# Reading a Helical Binder Against a DUF4358 Protein

## The target and its site

The target was a DUF4358 domain-containing protein from the bacterium Ezakiella, a member of a family whose function is unknown. The sequence modelled may be one domain of it.

Target sequence: MRKTALILAILLGLFTLGCGNKTANNPEDKAEDKAENQAEDKSEKPAEKPAKTIDEIFQLAKDNMDTATMDDSDSDMLSLVIGLDESLYDEYKYMYPETNLNNNQILVIKGSDKKALKDALDKFLKNQIELYSSYLPAEAEKLRAAEVFEVDDYVVLLVGDTKEEVQKSKAEIIK

The binder was a minibinder of 77 residues, built from three helices.

Starting binder sequence: SEELLNEVERFAAKVEGDGTQVDANMRELKKLGWRLNNLQVAKKGDGAADPDEIARIDRLLARLDRVKAILEAEAAQ

The two are predicted to dock like this:
């Protein structure tokens, strides 16, 4: 395993201060992100665009985010890092963080119940925010700025360095 | 958490005694390492955490690094 990233060990002695970003991670935030066109149109207008493939969505995410701390060579990491129930999905592409000291990651995932997938990913983000808030508050801020959204048949999770980077990547994916 | 630390110790001892089964042991190493790293993050963020427990976690992480080196050496022959 020639590039198994070794550790590690950047110790941040930051104090635990609650960040005012909690409301940004509420389900309302996700609903607002989903309504970026400001229309609650049911998308019954087929004049839009052809559906994207999982590979297209995944490549768009990778092209518009810094992936230097991510890897995709190990197929076990979705279960290990996020812990999704395998019955929830039938295909995915995952750039997982090389260490747990950097939460940057990209998931594109499909299953029969997109709401259940979104709910599971929202719960993952909430748990990670709680885990990192005391020890690595800068990571908790990145997790608060993360996005979980639908595109065609897929649900996408983006965790990046900044809210601006994540929003840019999301905008490219949903075009 | 005591159960996870004991599990890591048993796994490390197993590989130190027999470094074959490289693929299966590398998968278990990654799983235990990830779980132990998450425990480390949680404990270092807990102001009431026992410093001896943190030191034990750190030693086991270092031990898993040595186990990884054993498996990598076995894979290279």
């Amino acid at each position: 395993m020639r590039k198994t990233a070794l550790i590690l060990a950047i110790l941040l002695g930051l104090f635990t201060l609650g960040c005012g970003n909690k409301t940004a991670n509420n389900p309302e935030d996700k609903a607002e992100d989903k309504a970026e066109n400001q229309a609650e149109d049911k998308s019954e207008k087929p004049a839009e665009k052809p559906a994207k493939t999982i590979d297209e969505i995944f490549q768009l995410a990778k092209d518009n985010m810094d992936t230097a701390t991510m890897d995709d060579s190990d197929s076990d990491m979705l279960s290990l890092v996020i812990g999704l129930d395998e019955s929830l999905y039938d295909e995915y592409k995952y750039m997982y963080p090389e260490t747990n000291l950097n939460n940057n990651q990209i998931l594109v995932i499909k299953g029969s119940d997109k709401k259940a997938l979104k709910d599971a990913l929202d719960k993952f983000l909430k748990n990670q925010i709680e885990l990192y808030s005391s020890y690595l508050p800068a990571e908790a801020e990145k997790l608060r700025a993360a996005e979980v959204f639908e595109v065609d048949d897929y649900v996408v999770l983006l965790v990046g360095d900044t809210k601006e980077e994540v929003q840019k990547s999301k905008a490219e994916i949903i075009k | 958490s005591e159960e996870l630390l004991n599990e890591v110790e048993r796994f490390a001892a197993k590989v130190e005694g027999d470094g074959t089964q490289v693929d299966a042991n590398m998968r278990e190493l990654k799983k235990l390492g990830w779980r132990l790293n998450n425990l480390q993050v949680a404990k270092k963020g807990d102001g009431a955490a026992d410093p001896d427990e943190i030191a034990r976690i750190d030693r086991l992480l270092a031990r898993l690094d040595r186990v990884k080196a054993i498996l990598e050496a076995e894979a290279a022959q």

The target's site combined two kinds of surface. One was acidic, with D71, D72, D74 and D76 near one another in sequence and E98 on a loop. The other was largely nonpolar or aromatic: M77, L80 and V81 on one helix, L131, Y132 and Y135 on another, and Y96 on a strand. T99 and N100 added a polar loop. The starting binder could not be placed on this site with any confidence. Structures and effects alike were computed, the effects from scores of the modelled interface, and nothing was tested by experiment.

## Helices 2 and 3 of the binder

The first mutant carried K44->P, near the end of binder helix 2, and E72->P, in helix 3. What this pair did to binding, by prediction, was weaken it. Neither the parent sequence nor the mutant had a trustworthy pose, so no contact explains the result. Proline disrupts helices, which may have been the trouble. The starting sequence stayed the parent.

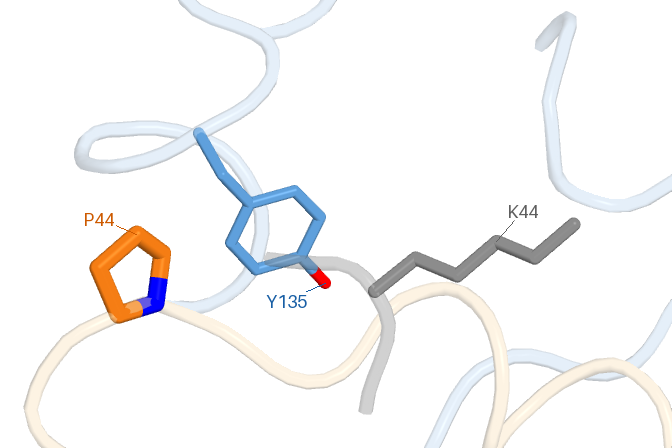
K44->P in the binder near target residue Y135, with the old side chain gray, the new one orange and the target blue. In every panel, a dashed line is a polar contact in that particular model; the text follows the consensus of the predictions, so the two can differ.

The next mutations were W34->M, midway along helix 2, and E72->W, in helix 3. This variant was predicted to engage the target less strongly than the parent sequence did. Again there was no reliable pose before or after, and the cause stayed open. The parent was unchanged.

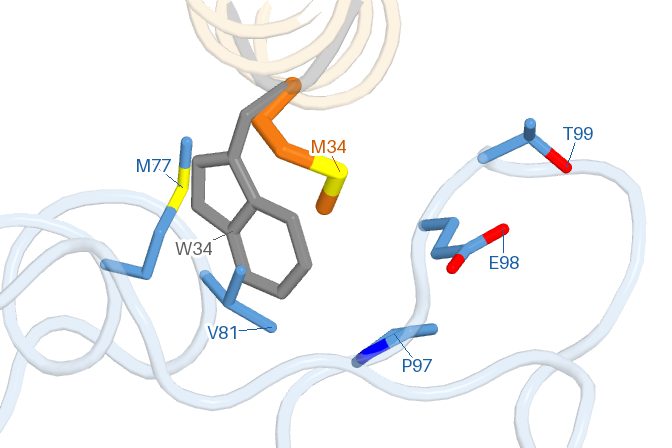
W34->M in the binder, with target residues M77, V81, P97, E98 and T99.

K30->V, in helix 2, was then paired with D65->E, in helix 3. With both introduced, the binder was expected to be neither clearly tighter nor clearly weaker. D65->E kept its negative charge, while K30->V gave up a positive one. Without a dependable pose, the contacts could not show whether either mattered. The parent was kept.

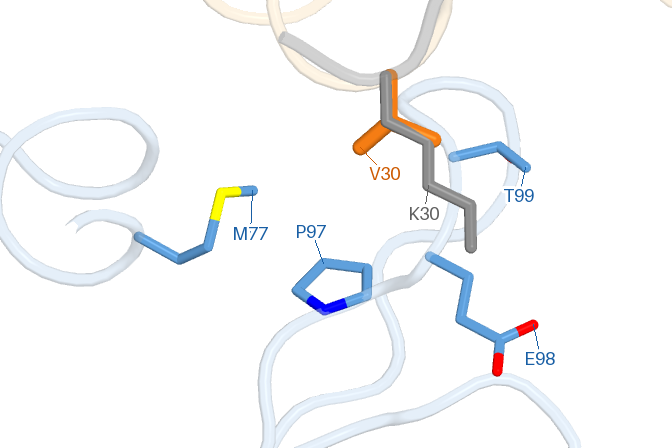
K30->V in the binder, with target residues M77, P97, E98 and T99.

## The nonpolar patch around L80

Two neighbours in helix 2 changed together: G33->K and W34->V. The verdict was probably a far better binder, and this mutant became the parent sequence. It was also the first with a confident pose. V34 nestled against the target's M77, L80, V81 and Y96, while K33 only grazed E98. A nonpolar valine suits such a patch, but the original tryptophan and the methionine tried earlier were nonpolar too, so that cannot be the whole reason. The two mutations were not separated.

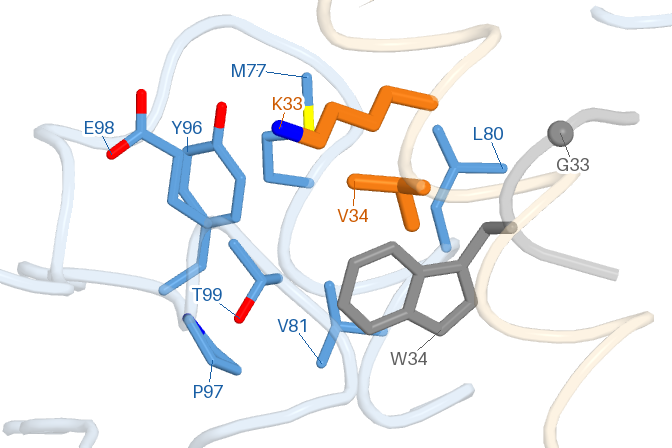
W34->V and G33->K in the binder, with target residues M77, L80, V81, Y96, P97, E98 and T99.

## E98 and its loop

E7->K, in helix 1, and K68->G, in helix 3, in the binder: likely a poorer binder than the parent sequence. Position 7 had no lasting contact with the target before or after. K68 had formed a salt bridge with the target's E98, and glycine, with no side chain to offer, left that acid unpaired. This loss probably contributed, though E7->K was not tested alone. The parent stood.

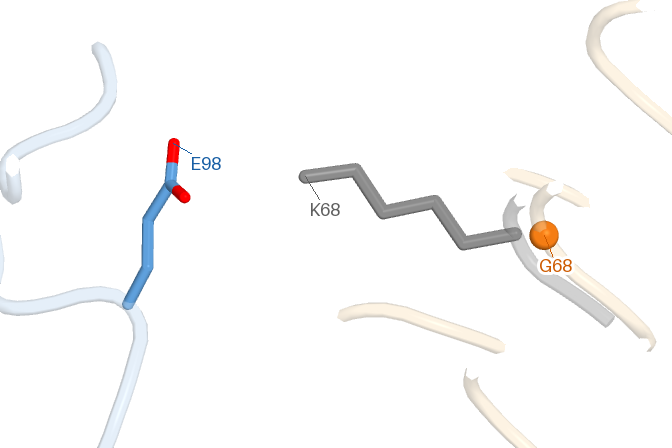
K68->G in the binder, with target residue E98.

The next mutant joined N37->H, in helix 2, to K68->R, in helix 3. The predicted effect was that binding got weaker. H37 still rested against T99 and N100 and gained a hydrogen bond to the backbone of N100. R68 kept the positive charge but paired with D71 instead of E98, and the binder's R35 lost its packing against L80. Leaving E98 without its partner may have cost more than the new hydrogen bond gave. The parent was retained.

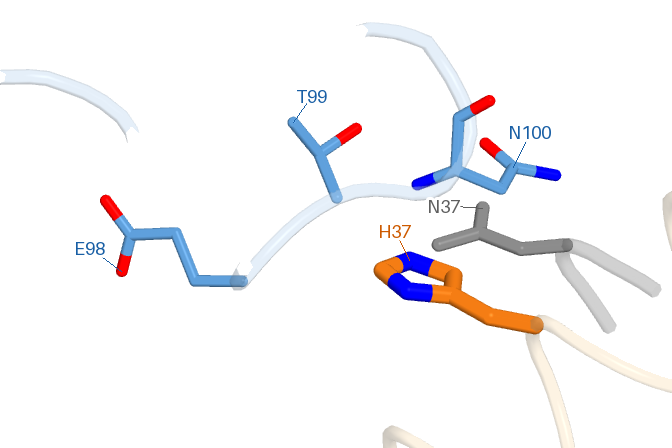
N37->H in the binder, with target residues E98, T99 and N100.

K33->F and N38->D, both in helix 2, came next. What they did to binding, by prediction, was weaken it severely. In the parent, K33 lay near E98 and N38 hydrogen-bonded to the backbone of L80; in the mutant, the confident pose was gone. One mutation removed a positive charge and the other added a negative one, a plausible handicap beside so acidic a surface. The parent did not change.

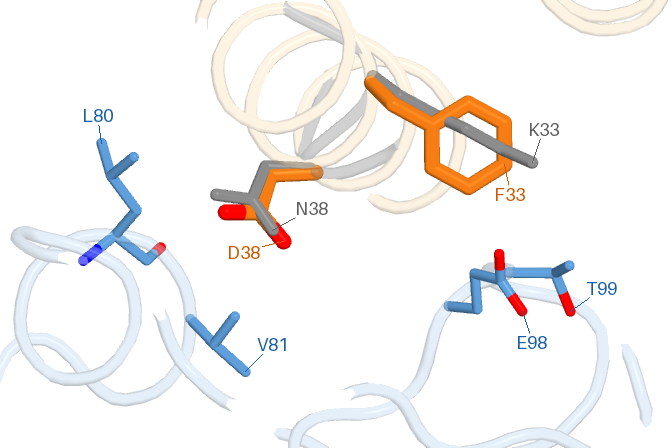
K33->F and N38->D in the binder, laid onto the earlier pose, with target residues L80, V81, E98 and T99.

## Along helix 2, from D71 to Y135

Three helix 2 mutations followed: K30->Y, K44->D and G45->Q. The variant was predicted to engage the target far less strongly than the parent sequence did, and its pose could no longer be trusted. Before, K30 had paired with the target's D71, K44 had lain against Y135, and G45 had lightly touched L131, S134 and Y135. Losing two positive charges near an acidic target probably hurt, but the three mutations cannot be ranked. The parent remained.

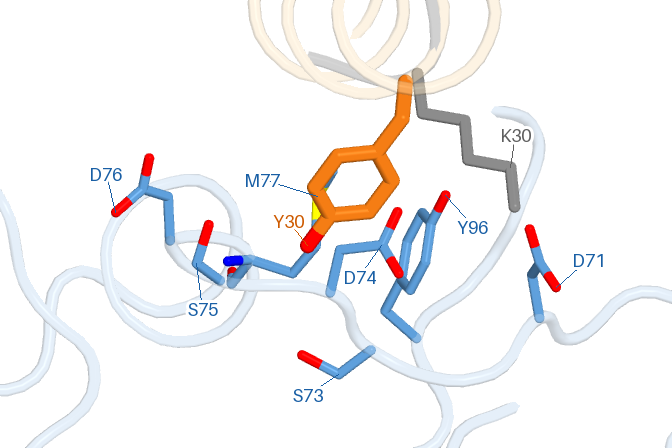
K30->Y in the binder, laid onto the earlier pose, with target residues D71, S73, D74, S75, D76, M77 and Y96.

Q40->H and A42->K, further along the same helix, were introduced together. With them the binder was expected to become tighter, and this mutant was the new parent sequence. H40 kept the hydrogen bond to N100 that Q40 had made, and K42, like A42, only brushed L131. These contacts scarcely differ, so they do not explain the gain.

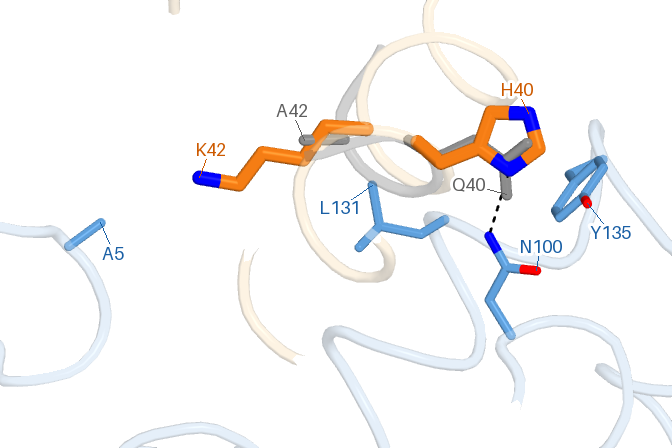
Q40->H and A42->K in the binder, with target residues A5, N100, L131 and Y135.

## D76, L80 and their neighbours

V34->Q and G45->E, both in helix 2, made the next mutant: probably a worse binder. Q34 still touched M77, L80 and V81 but lost Y96. E45 settled against L131, where G45 had only skimmed L131 and S134. Polar glutamine was probably a poorer match than valine for the nonpolar patch, though G45->E may have contributed. The parent was kept.

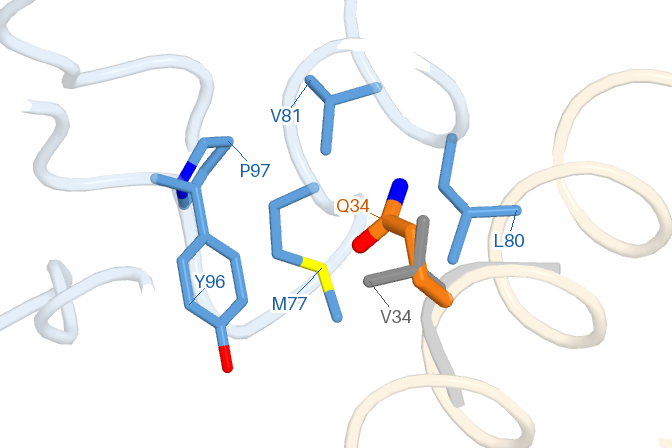
V34->Q in the binder, with target residues M77, L80, V81, Y96 and P97.

K31->Y, V34->S and V41->A, all in helix 2: likely a far poorer binder than the parent sequence. In the parent, K31 paired with D76 and lay against L80, V34 covered M77, L80, V81 and Y96, and V41 packed against N100, L131, Y132 and Y135. The mutant had no dependable pose. It gave up a charge and trimmed two nonpolar side chains, and any of these losses could have mattered. The parent held.

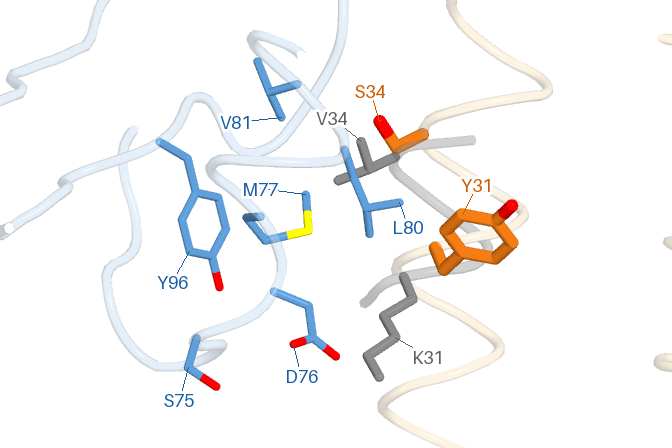
K31->Y and V34->S in the binder, with target residues S75, D76, M77, L80, V81 and Y96.

K31->F was next combined with K44->V, near the end of helix 2. The predicted effect was, again, that binding got weaker. F31 kept its contact with L80 but lost the salt bridge with D76, which phenylalanine cannot form; this may be part of the cause. V44 still lay against Y135. Elsewhere, H40 gained a hydrogen bond to Y135 and packed against it, while N38 lost its bond to the backbone of L80 and V41 came away from N100 and L131. The parent stayed in place.

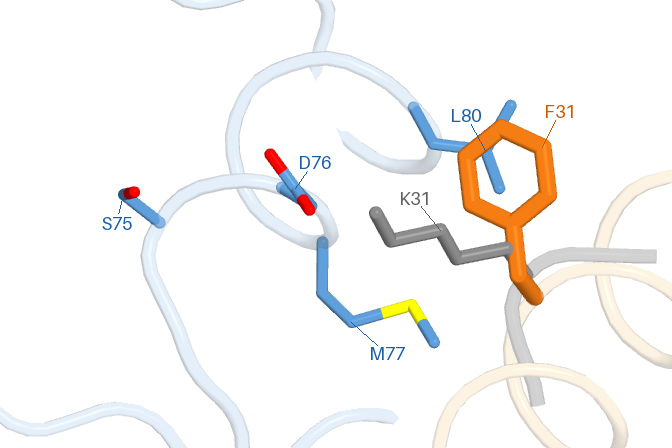
K31->F in the binder, with target residues S75, D76, M77 and L80.

K31->D, N37->Q and K42->R were then made together in helix 2. What they did to binding, by prediction, was weaken it greatly. D31 still touched L80, but it now carried the same charge as D76, a likely source of repulsion. Q37 lost T99 and the hydrogen bond N37 had made to the backbone of E98, though its own backbone bonded to N100. R42 packed against L131. The whole pose shifted: the binder's R27 took over D76, K30 lost D71, and V34 left M77 and V81. The parent was unchanged.

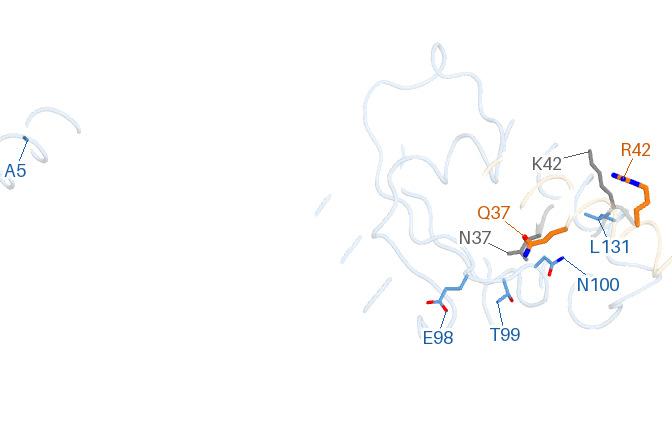
N37->Q and K42->R in the binder, with target residues A5, E98, T99, N100 and L131.

K30->M, K31->I and K44->Y replaced three lysines of helix 2 at once. This variant was predicted to engage the target far less strongly than the parent sequence did, and it lost its confident pose. The salt bridges to D71 and D76 depended on K30 and K31, and neither methionine nor isoleucine carries a charge. That probably mattered, but the share of K44->Y is unknown. The parent was retained.

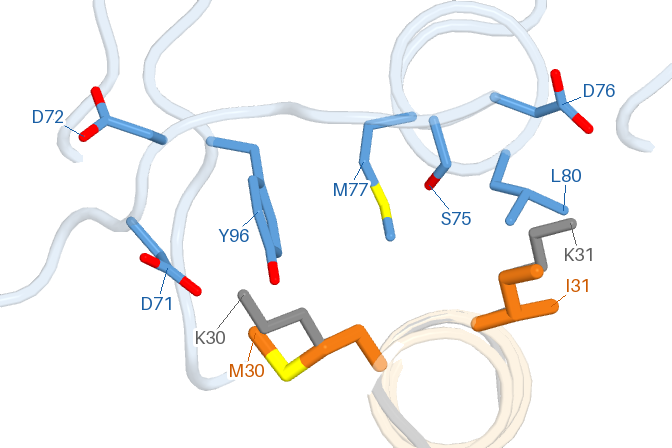
K30->M and K31->I in the binder, laid onto the earlier pose, with target residues D71, D72, S75, D76, M77, L80 and Y96.

## N100, Q128 and the binder's outer positions

K33->Y and H40->S, both in helix 2, were paired next. With them the binder was expected to become much weaker. Y33 packed against L80, while S40 made no lasting contact and the hydrogen bond to N100 was lost. That loss may have hurt, but the binder sat in a different pose, so the old and new contacts are hard to compare. The parent remained.

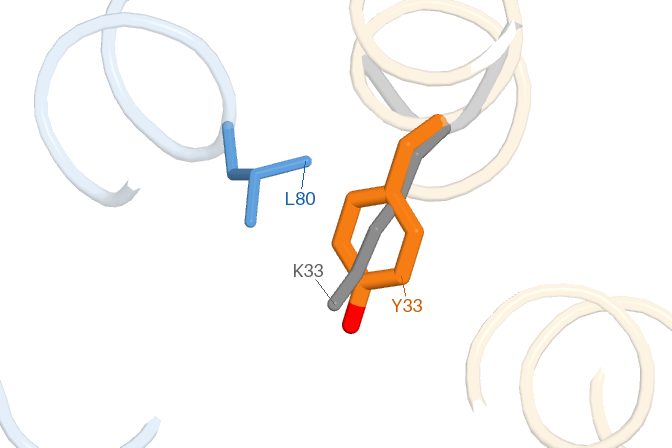
K33->Y in the binder, with the old binder laid onto the new pose and target residue L80.

M26->Q, V34->Y and N38->Q, again in helix 2, gave what was probably a better binder, and it became the parent sequence. Position 26 had no firm contact either way. Y34 still covered M77, L80 and V81, though not Y96. Q38 exchanged N38's bond to the backbone of L80 for one to Q128, and K42 now packed against L131, while N37 lost its bond to the backbone of E98. Tyrosine's aromatic ring probably suited the nonpolar patch, but no single mutation can claim the gain.

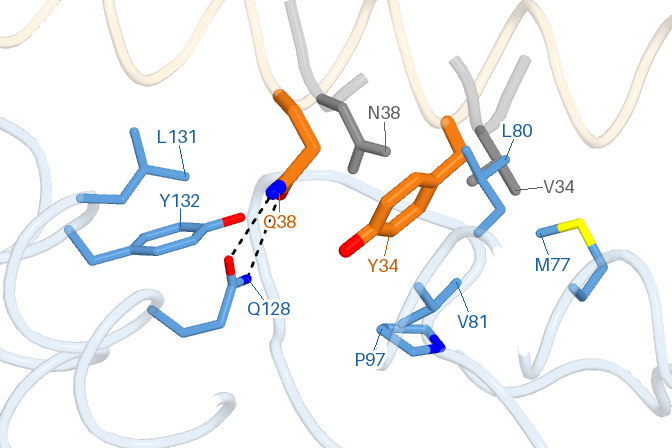
V34->Y and N38->Q in the binder, with target residues M77, L80, V81, P97, Q128, L131 and Y132.

Q38->Y and G45->K in the binder: likely a far poorer binder than the parent sequence. Y38 and K45 both packed against L131, but K42 lost its place there, and the hydrogen bond from Q38 to Q128 disappeared. Losing that polar partner may have outweighed the extra contact with L131. The parent was kept.

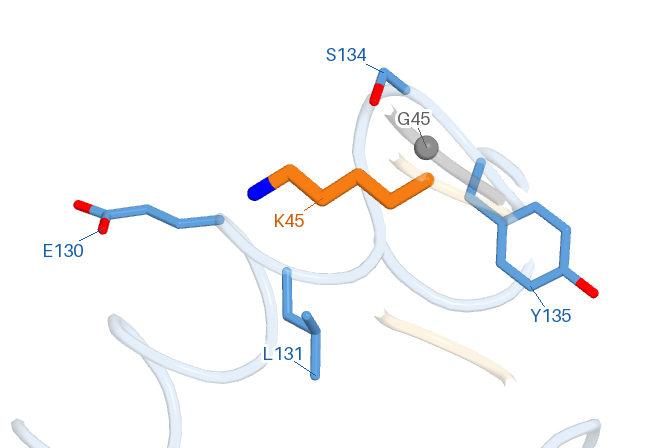
G45->K in the binder, with target residues E130, L131, S134 and Y135.

T20->S, in a loop, and E28->Q, in helix 2, were the next pair. The predicted effect was that binding got neither clearly stronger nor clearly weaker. Neither position had a lasting contact with the target before or after, which fits the small effect. The parent stood.

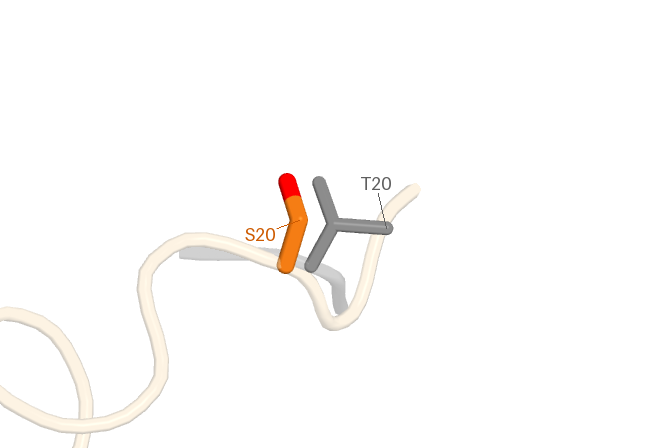
T20->S in the binder, with no target residue close enough to be drawn.

## What this target wants from a binder

The best design overall, by prediction, was the mutant that introduced M26->Q, V34->Y and N38->Q, on top of the earlier G33->K, Q40->H and A42->K.

Final binder sequence: SEELLNEVERFAAKVEGDGTQVDANQRELKKLKYRLNQLHVKKKGDGAADPDEIARIDRLLARLDRVKAILEAEAAQ

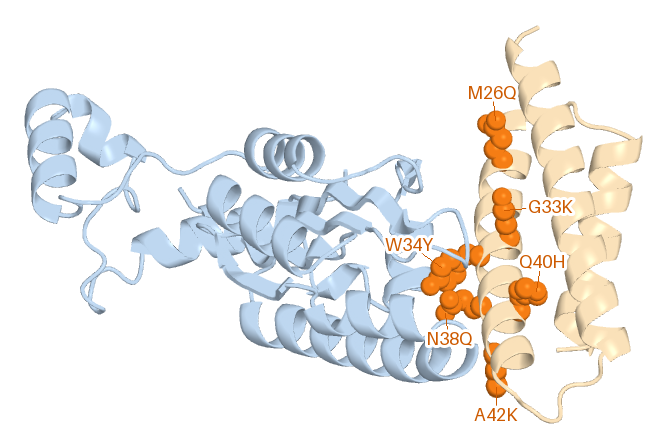
The whole final complex, with the target pale blue, the binder pale orange and the side chains that differ from the start as orange spheres.

The predictions favor a binder that lays helix 2 across the site, with helix 3 adding K68. Positive charge should face the acids: K30 toward D71, K31 toward D76 and K68 toward E98. Every replacement of K31 or K68 came in a mutant predicted to be weaker, including K68->R, which kept the charge. K30->V was neutral before there was a reliable pose, and later changes at K30 came with others, so its value is less certain.

Position 34 wants a side chain that covers M77, L80 and V81. Valine and tyrosine both appeared in mutants with predicted gains, while methionine, glutamine and serine appeared in mutants with predicted losses, so being nonpolar is not enough. V41 covers N100 and the L131 to Y135 stretch, and its one trimming, to alanine, came in a mutant predicted to be much weaker.

Polar side chains suit N37, Q38 and H40, which meet N100 and Q128. K44, beside Y135, and G45 are best left alone, since every change there came in a mutant predicted to be weaker. The features to avoid are acidic residues facing the target's acids, proline within the helices, and the loss of several lysines at once. Most mutations were tested in company, so these are leanings, not proofs.